# Designing an antibody against a Brevibacillus DUF3349 protein

Target, a DUF3349 domain-containing protein from Brevibacillus: MSEKHASSLKSTYILLDKAFPNGIDERHYFSLLKVLYEHLSDRNLAEVISKVSGKAESIVLNDIYKVAANIVTCEEVPTVIEMLNFCGFSKWIEEE

Starting antibody Fv: VH: EVQLVESGGGLVQPGGSLRLSCAASGYTFSSYSIHWVRQAPGKGLEWIGGINPKLGRTIFSPKFKGRFTISADTSKNTAYLQMNSLRAEDTAVYYCARVNSDQGFAYWGQGTLVTVSS VL: DIQMTQSPSSLSASVGDRVTITCRASSSIDSQFLHWYQQKPGKAPKLLIYSASKLASGVPSRFSGSRSGTDFTLTISSLQPEDFATYYCQQAYTGFTFGQGTKVEIK

Computed backbone of the complex, before any changes:
Amino acid sequence: MSEKHASSLKSTYILLDKAFPNGIDERHYFSLLKVLYEHLSDRNLAEVISKVSGKAESIVLNDIYKVAANIVTCEEVPTVIEMLNFCGFSKWIEEE
Amino acid sequence: EVQLVESGGGLVQPGGSLRLSCAASGYTFSSYSIHWVRQAPGKGLEWIGGINPKLGRTIFSPKFKGRFTISADTSKNTAYLQMNSLRAEDTAVYYCARVNSDQGFAYWGQGTLVTVSS
Amino acid sequence: DIQMTQSPSSLSASVGDRVTITCRASSSIDSQFLHWYQQKPGKAPKLLIYSASKLASGVPSRFSGSRSGTDFTLTISSLQPEDFATYYCQQAYTGFTFGQGTKVEIK
């Protein structure tokens, strides 16, 4: 119960821990950014992905801009969506 | 060739239980989720839920959460639908289907009929 | 959950007619999460169109799909006798939700 009151990003960390328990692999990285881009601010997304992936926040922010500009290919978006659905994605969307 | 074969359907009394099986072949079982869809006589398709074998996680349509559970045995390439406290409205053909990465349900079994009647 | 409302519920048409079936999503979804299925009596559903507009393997070119806002459309340009079936749309963004189906009968 205390975790629900800790931070606005707590539910996002829980979602990602369930979907990527061993970290975010390169196959899914850009597609995950594209999926979450629709639901989080650039700054919040960069912070969350930086902590989960170990990449510097500035690098993640630049990668977010590449996704937004369609510079990188995100062919795994349906796969990532389905993975997230098994981890509470529908409820997570409702709480944002 | 990808194949899905359902089994375990039959006649069951109200309040009873039944376990359906979906035997999968022709692909790496753990790489794709398997979903259960039912269709009551003369009615439309209704998604029940699914299992992701790699994550070891299930998902359910809100309607079915509680009475039905889904599991898999990766050593047998088989997914299961456990149905409890069955009611007459659970009478349907039950399909399993496999999700492709960029398409919905690309592969379906032939279906197995469950009849819940006194 | 995202609800999918199909119209019409049924229709009768002659061989050669152009048939249009519409599926409306209760909230906006990307085209890549909208699929169409064909189901003939006594058979399992068959994937017909995926990602709103892409034909599944072996599907004749008389079938097409399109999107306008929250409305997705399946079109059969020239109805053939083998197209007698029920058609379902499906969203695959949050879980899976089928439309209630559209039965196409040949006059």

The site was a helical surface centered on the target's Pro78 to Ser90. In the starting design, heavy Ser33 and His35 hydrogen-bonded to Glu82, and several heavy-chain side chains surrounded Phe86. Light Phe33 lay against Pro78 and Ile81, while light Tyr93 reached His39, Ile81, Asn85 and Phe89.

Antibody residues are labeled heavy or light and numbered sequentially along each chain; the others belong to the target. All structures and binding outcomes here are predictions from modeling, not measurements. Each round was compared with the working design, the best found up to that point.

## Round 1

Glutamate in place of heavy Ser33, with asparagine in place of heavy His35, scored far below the starting design. Both original residues had hydrogen-bonded to Glu82 and touched Phe86, whereas the variant could not be placed reliably. A new carboxylate beside Glu82 may have been repelled, although the loss of histidine could also have mattered.

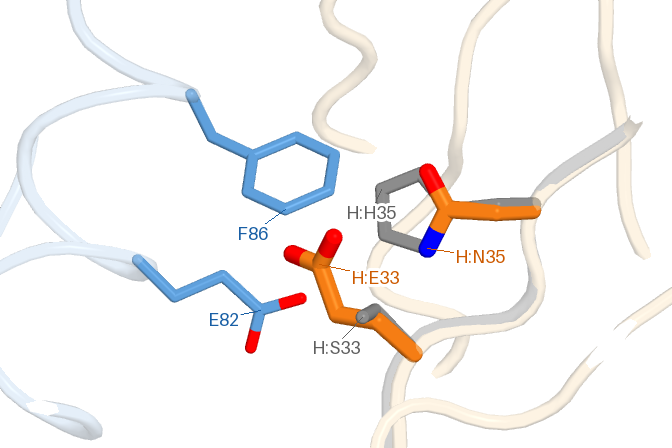
Heavy Ser33 to glutamate and His35 to asparagine, overlaid on the earlier pose near Glu82 and Phe86, with old side chains gray, new ones orange and target residues blue. In every panel, a dashed line is a polar contact in that particular model; the text goes by what most predictions agree on, which may be fewer bonds.

## Round 2

Leucine in place of heavy Gln103 was predicted to stabilize the complex. Glutamine had made no consistent contact, but leucine packed against Glu82; even a charged residue offers nonpolar surface along its methylene groups. Light Phe33 also gained contact with Val77, and light Tyr93 packed against His39, suggesting a closer overall fit. This variant became the working design.

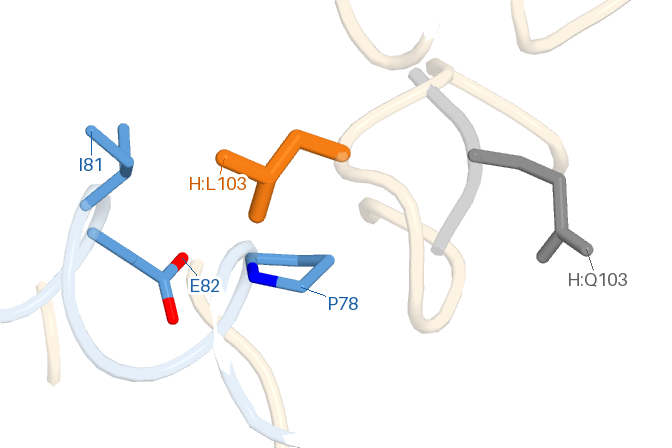
Heavy Gln103 to leucine near Pro78, Ile81 and Glu82, with the old binder overlaid on the new pose.

## Round 3

With threonine in place of heavy Val99 and asparagine in place of heavy Asp102, predicted binding was unchanged. Before and after, these positions only grazed Glu82 and Pro78, respectively, which probably left their polarity and charge little to act on. Neither substitution was kept.

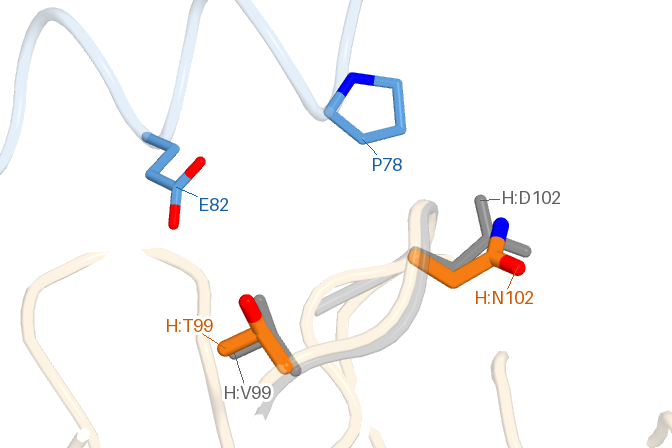
Heavy Val99 to threonine and Asp102 to asparagine, with Pro78 and Glu82.

## Round 4

Leucine in place of heavy Ile51 scored level with the working design and was set aside. The two isomers are similarly hydrophobic, and each made only marginal contact with Phe86.

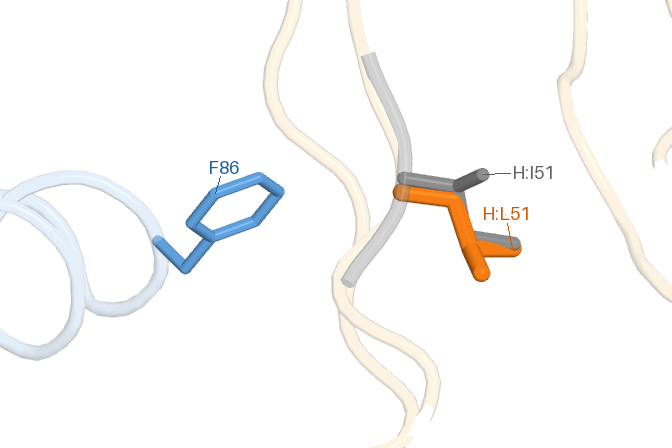
Heavy Ile51 to leucine, with Phe86.

## Round 5

Phenylalanine in place of heavy Asn52, together with histidine in place of light Ala92, was predicted to destabilize the complex severely. Asparagine had packed against Phe86, and alanine had sat at the edge of Ile81 and Asn85. No dependable pose emerged for the variant. Both substitutions added a ring, so crowding at either position was plausible.

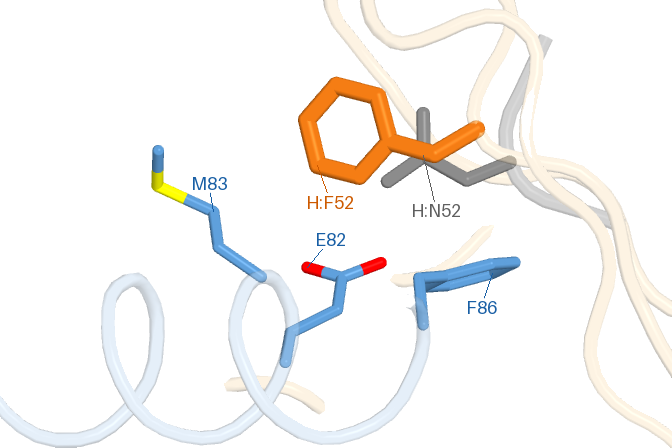
Heavy Asn52 to phenylalanine, with Glu82, Met83 and Phe86.

## Round 6

With tyrosine in place of heavy Ile51 and serine in place of heavy Asn52, the antibody was predicted to bind more tightly. Tyrosine remained peripheral to Phe86, serine preserved the packing against it, and heavy Leu55 now reached that ring too. A smaller residue at heavy position 52 may have let the loop settle around Phe86, but the contributions could not be separated. Both substitutions entered the working design.

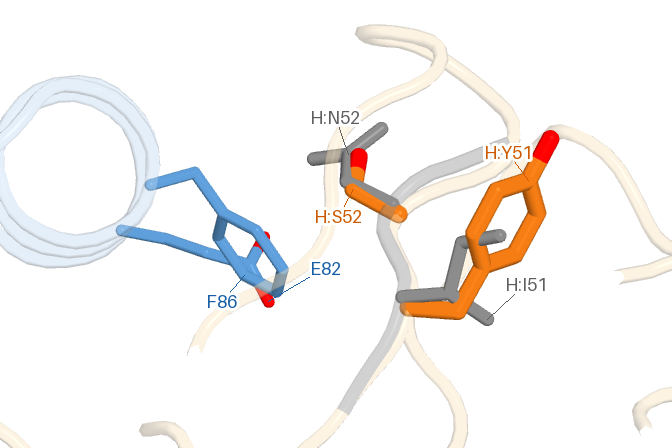
Heavy Asn52 to serine and Ile51 to tyrosine, with Glu82 and Phe86.

## Round 7

Aspartate in place of light Ala92 and alanine in place of light Gly95 left predicted binding much as it was. Aspartate stayed marginal, and alanine retained the backbone hydrogen bond to Asn85. Heavy Ser101 gained contacts with Pro78, Thr79 and Glu82, while heavy Leu103 lost Glu82 and light Gln32 lost Pro78. These shifts may have canceled out, and the pair was not retained.

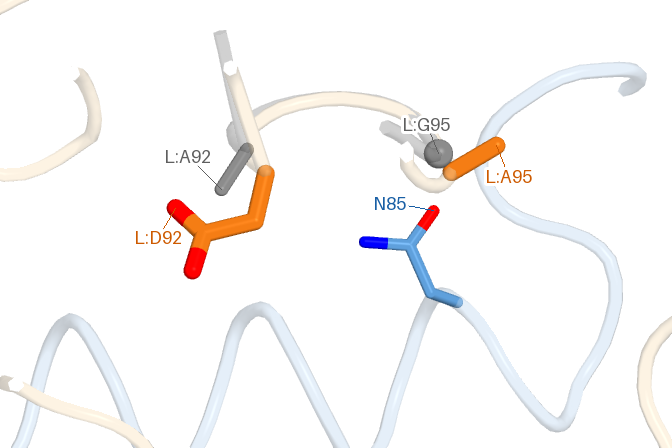
Light Gly95 to alanine and Ala92 to aspartate, with Asn85.

## Round 8

Glycine in place of both heavy Leu55 and light Phe33 greatly reduced predicted binding. Leucine had covered Met83 and Phe86, and phenylalanine had covered Val77, Pro78 and Ile81; neither glycine held a contact. New packing by heavy Leu103 and a salt bridge from light Asp30 to Lys34 apparently could not make up for two exposed hydrophobic patches.

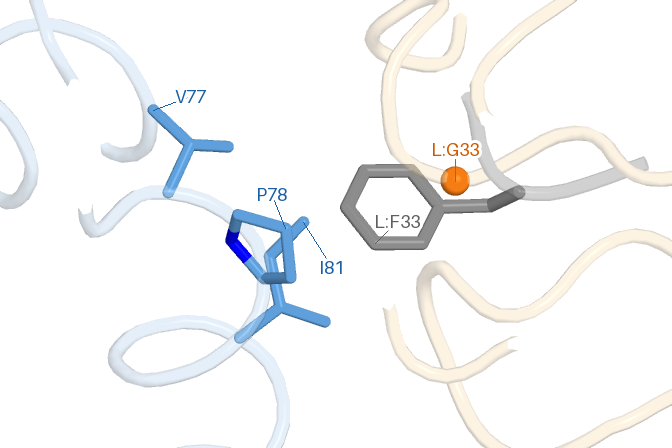
Light Phe33 to glycine, with Val77, Pro78 and Ile81.

## Round 9

A variant with valine in place of heavy Ile59 and histidine in place of light Tyr93 scored below the working design. Valine kept Phe86 but lost Asn85. Histidine kept Ile81 and the backbone hydrogen bond to Asn85, but lost the hydrogen bond to His39 and the packing against His39 and Phe89. The shorter reach of either side chain could have been responsible.

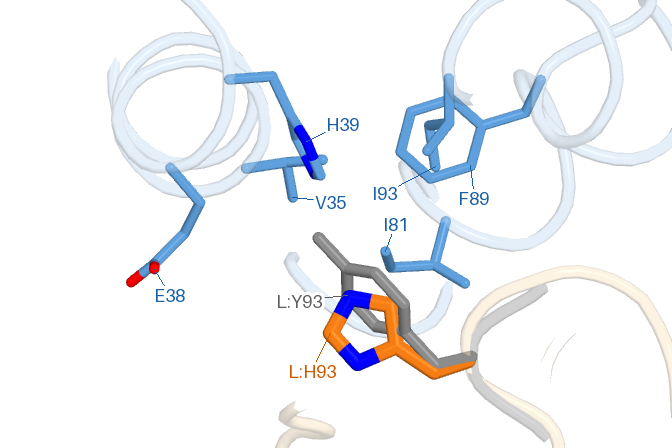
Light Tyr93 to histidine, with His39, Ile81, Phe89 and their neighbors.

## Round 10

With isoleucine in place of heavy Thr58 and glycine in place of light Phe33, the antibody was predicted to bind far more weakly. Heavy position 58 only brushed Phe86 in either form, while glycine again gave up Val77, Pro78 and Ile81. Light Gln32 picked up Val77, but the missing aromatic ring, shared with round 8, was the likelier cause of the decline.

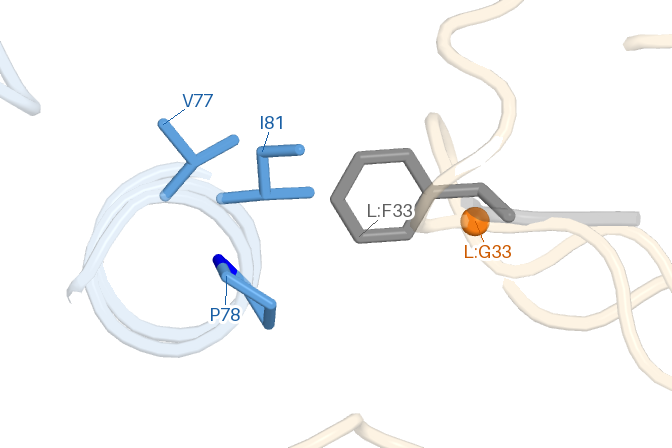
Light Phe33 to glycine, shown against Val77, Pro78 and Ile81.

## Round 11

Leucine in place of heavy Phe29 and valine in place of light Thr94 made no appreciable difference to predicted binding. Heavy position 29 had no lasting target contact in either form. Valine kept threonine's packing against Phe89 and Ser90 and added Ile93, yet that brought no net gain in this pairing. The working design stood.

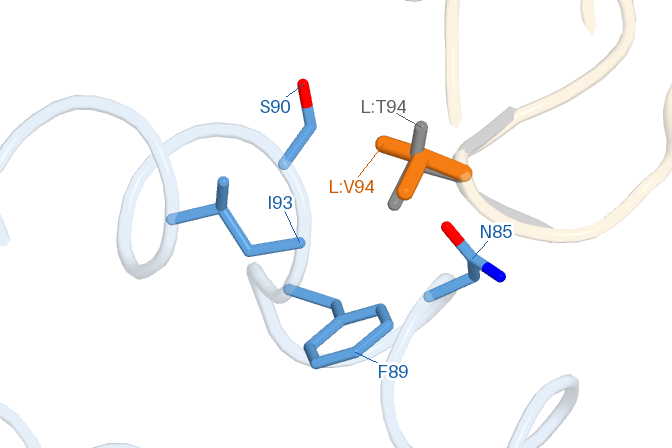
Light Thr94 to valine, with Asn85, Phe89, Ser90 and Ile93.

## Round 12

Predicted binding was unchanged by lysine in place of heavy Arg57. Lysine preserved the positive charge and the packing against Phe86 and Cys87, but no longer touched Lys18. That contact between like-charged residues was probably worth little. Arginine was retained.

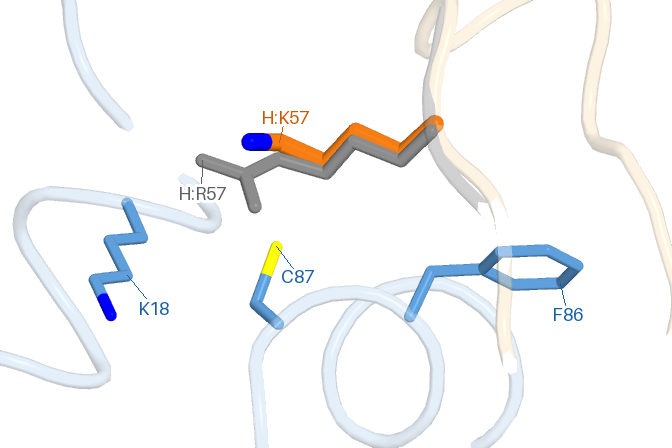
Heavy Arg57 to lysine, with Lys18, Phe86 and Cys87.

## Round 13

Glycine in place of heavy Leu55, combined with isoleucine in place of light Tyr93, was predicted to destabilize the complex strongly. Glycine lost Met83 and Phe86. Isoleucine kept the backbone hydrogen bond to Asn85 but none of tyrosine's contacts with His39, Ile81 and Phe89, so hydrophobicity alone did not reproduce the ring's fit. Either loss could have dominated.

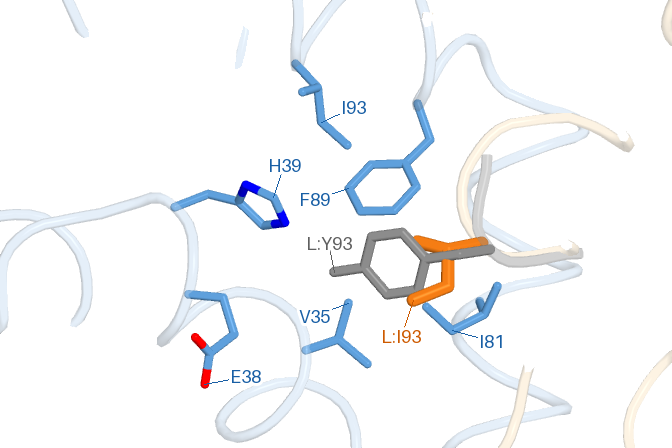
Light Tyr93 to isoleucine, with His39, Ile81, Phe89 and nearby residues.

## Round 14

Asparagine in place of heavy Ile59 and valine in place of light Thr94 improved predicted binding. Asparagine maintained the packing against Asn85 and Phe86, and its amide may have suited the polar Asn85. Valine, with a methyl where threonine has a hydroxyl, again reached Ile93, while light Asp1 lost a hydrogen bond to Ser90. Since valine had brought no gain in round 11, the benefit may have come from asparagine or from the combination. Both joined the working design.

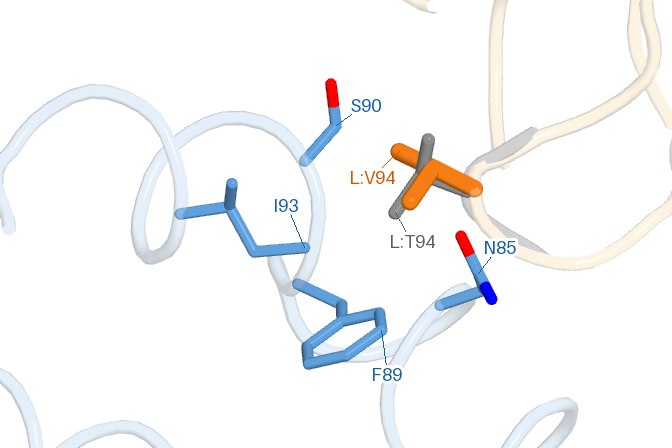
Light Thr94 to valine, beside Asn85, Phe89, Ser90 and Ile93.

## Round 15

Aspartate in place of heavy Gly50, with proline in place of light Gly95, scored far below the working design. The heavy glycine had lain just off Phe86, and the light glycine had hydrogen-bonded to Asn85 through its backbone. The variant's pose was too uncertain to interpret. Aspartate may have put charge into a cramped space, while proline restricts the backbone and lacks an amide hydrogen to donate.

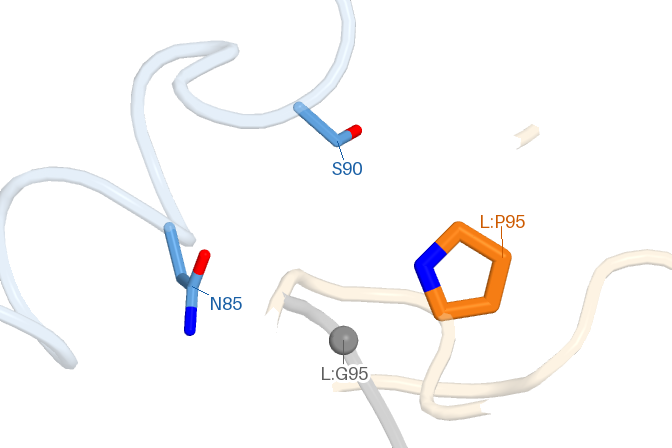
Light Gly95 to proline, with Asn85 and Ser90.

## Round 16

With lysine in place of heavy Arg57 and threonine in place of light Val94, predicted binding was reduced. Lysine again lost Lys18, and threonine lost Ile93, although light Asp1 regained its hydrogen bond to Ser90. Lysine alone had been neutral in round 12, which suggested that valine's nonpolar contact was useful in this later background.

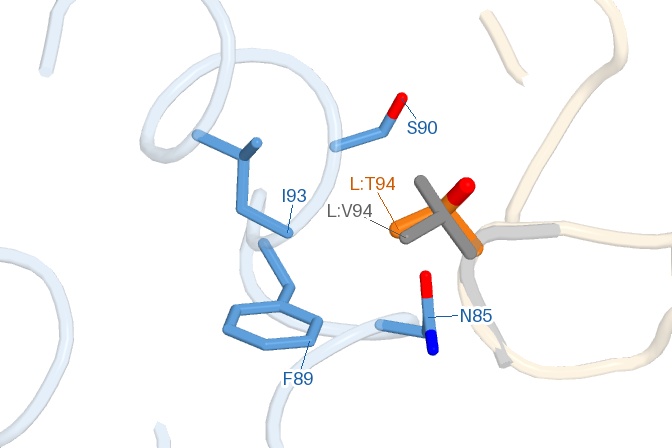
Light Val94 to threonine, with Asn85, Phe89, Ser90 and Ile93.

## Round 17

Given threonine in place of heavy Ser33 and proline in place of heavy Gly50, the antibody was predicted to bind much more weakly. Threonine kept the hydrogen bond to Glu82 but lost Phe86, which proline now packed against. Light Gln32 lost Pro78, and new hydrogen bonds formed elsewhere. These mixed changes did not explain so large a decline; backbone strain or crowding was possible.

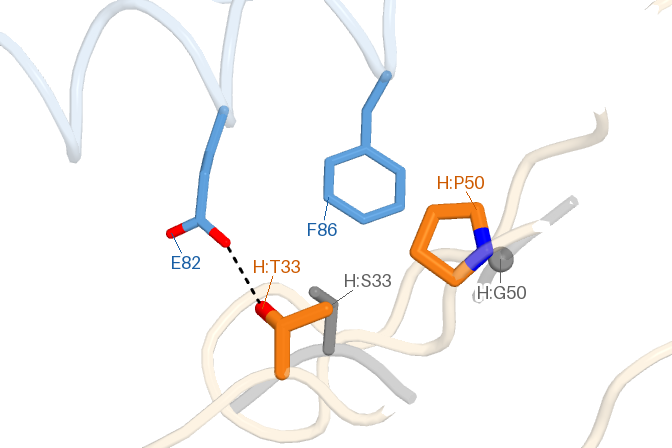
Heavy Ser33 to threonine and Gly50 to proline, with Glu82 and Phe86.

## Round 18

Leucine in place of heavy Arg57 and glycine in place of heavy Asp102 scored about even with the working design. Leucine kept Lys18 and Phe86 but lost Cys87, and glycine remained at the fringe of Pro78. Heavy Leu103 gained contact with Pro78 as light Gln32 lost it. Neither original charge appeared essential, and the pair was not adopted.

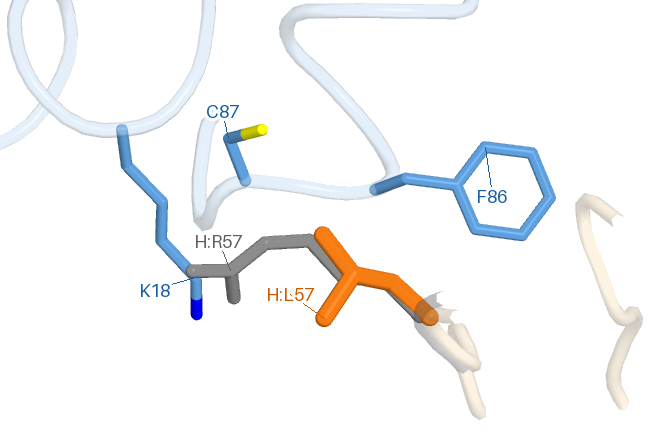
Heavy Arg57 to leucine, with Lys18, Phe86 and Cys87.

## The final design and what the target favors

The best design came from round 14 and carried heavy Tyr51, Ser52, Asn59 and Leu103 with light Val94. It scored far above the starting design, and its interface was modeled with confidence.

Final sequence: VH: EVQLVESGGGLVQPGGSLRLSCAASGYTFSSYSIHWVRQAPGKGLEWIGGYSPKLGRTNFSPKFKGRFTISADTSKNTAYLQMNSLRAEDTAVYYCARVNSDLGFAYWGQGTLVTVSS VL: DIQMTQSPSSLSASVGDRVTITCRASSSIDSQFLHWYQQKPGKAPKLLIYSASKLASGVPSRFSGSRSGTDFTLTISSLQPEDFATYYCQQAYVGFTFGQGTKVEIK

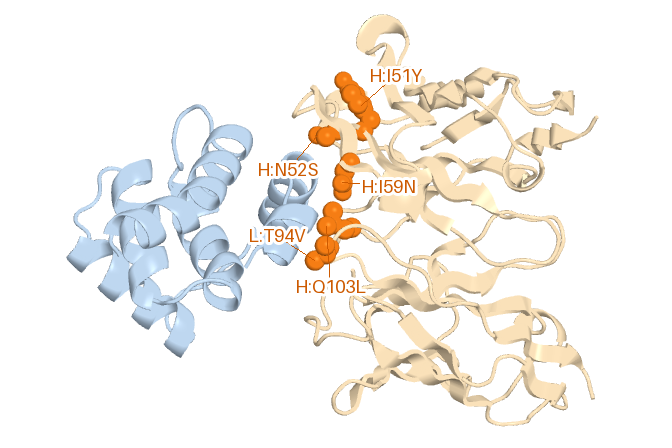
The final complex, with the target pale blue, the antibody pale orange and side chains that differ from the start as orange spheres.

The predictions favored close packing around Phe86, with a small residue at heavy position 52, leucine at heavy 55 to cover Met83 as well, and asparagine at heavy 59 beside Asn85. Glu82 was suited by a hydrogen bond from heavy Ser33 and packing from heavy Leu103, the only gain traced to a single substitution. Heavy position 57 tolerated arginine, lysine or leucine, each touching Phe86.

On the light chain, the predictions favored an aromatic ring at position 33 over Val77, Pro78 and Ile81, and tyrosine at 93 to span His39, Ile81 and Phe89. Valine at light 94 extended the packing to Ile93, with a benefit that seemed to depend on context. Glycine or alanine at light 95 preserved the backbone hydrogen bond to Asn85.

The changes to avoid were inferred from paired substitutions and were therefore less certain. The predictions disfavored stripping the side chains from heavy Leu55 or light Phe33, shortening light Tyr93, and placing negative charge at heavy position 33 beside Glu82. They also argued against a bulky ring at heavy 52, replacement of heavy Gly50, and proline at light 95.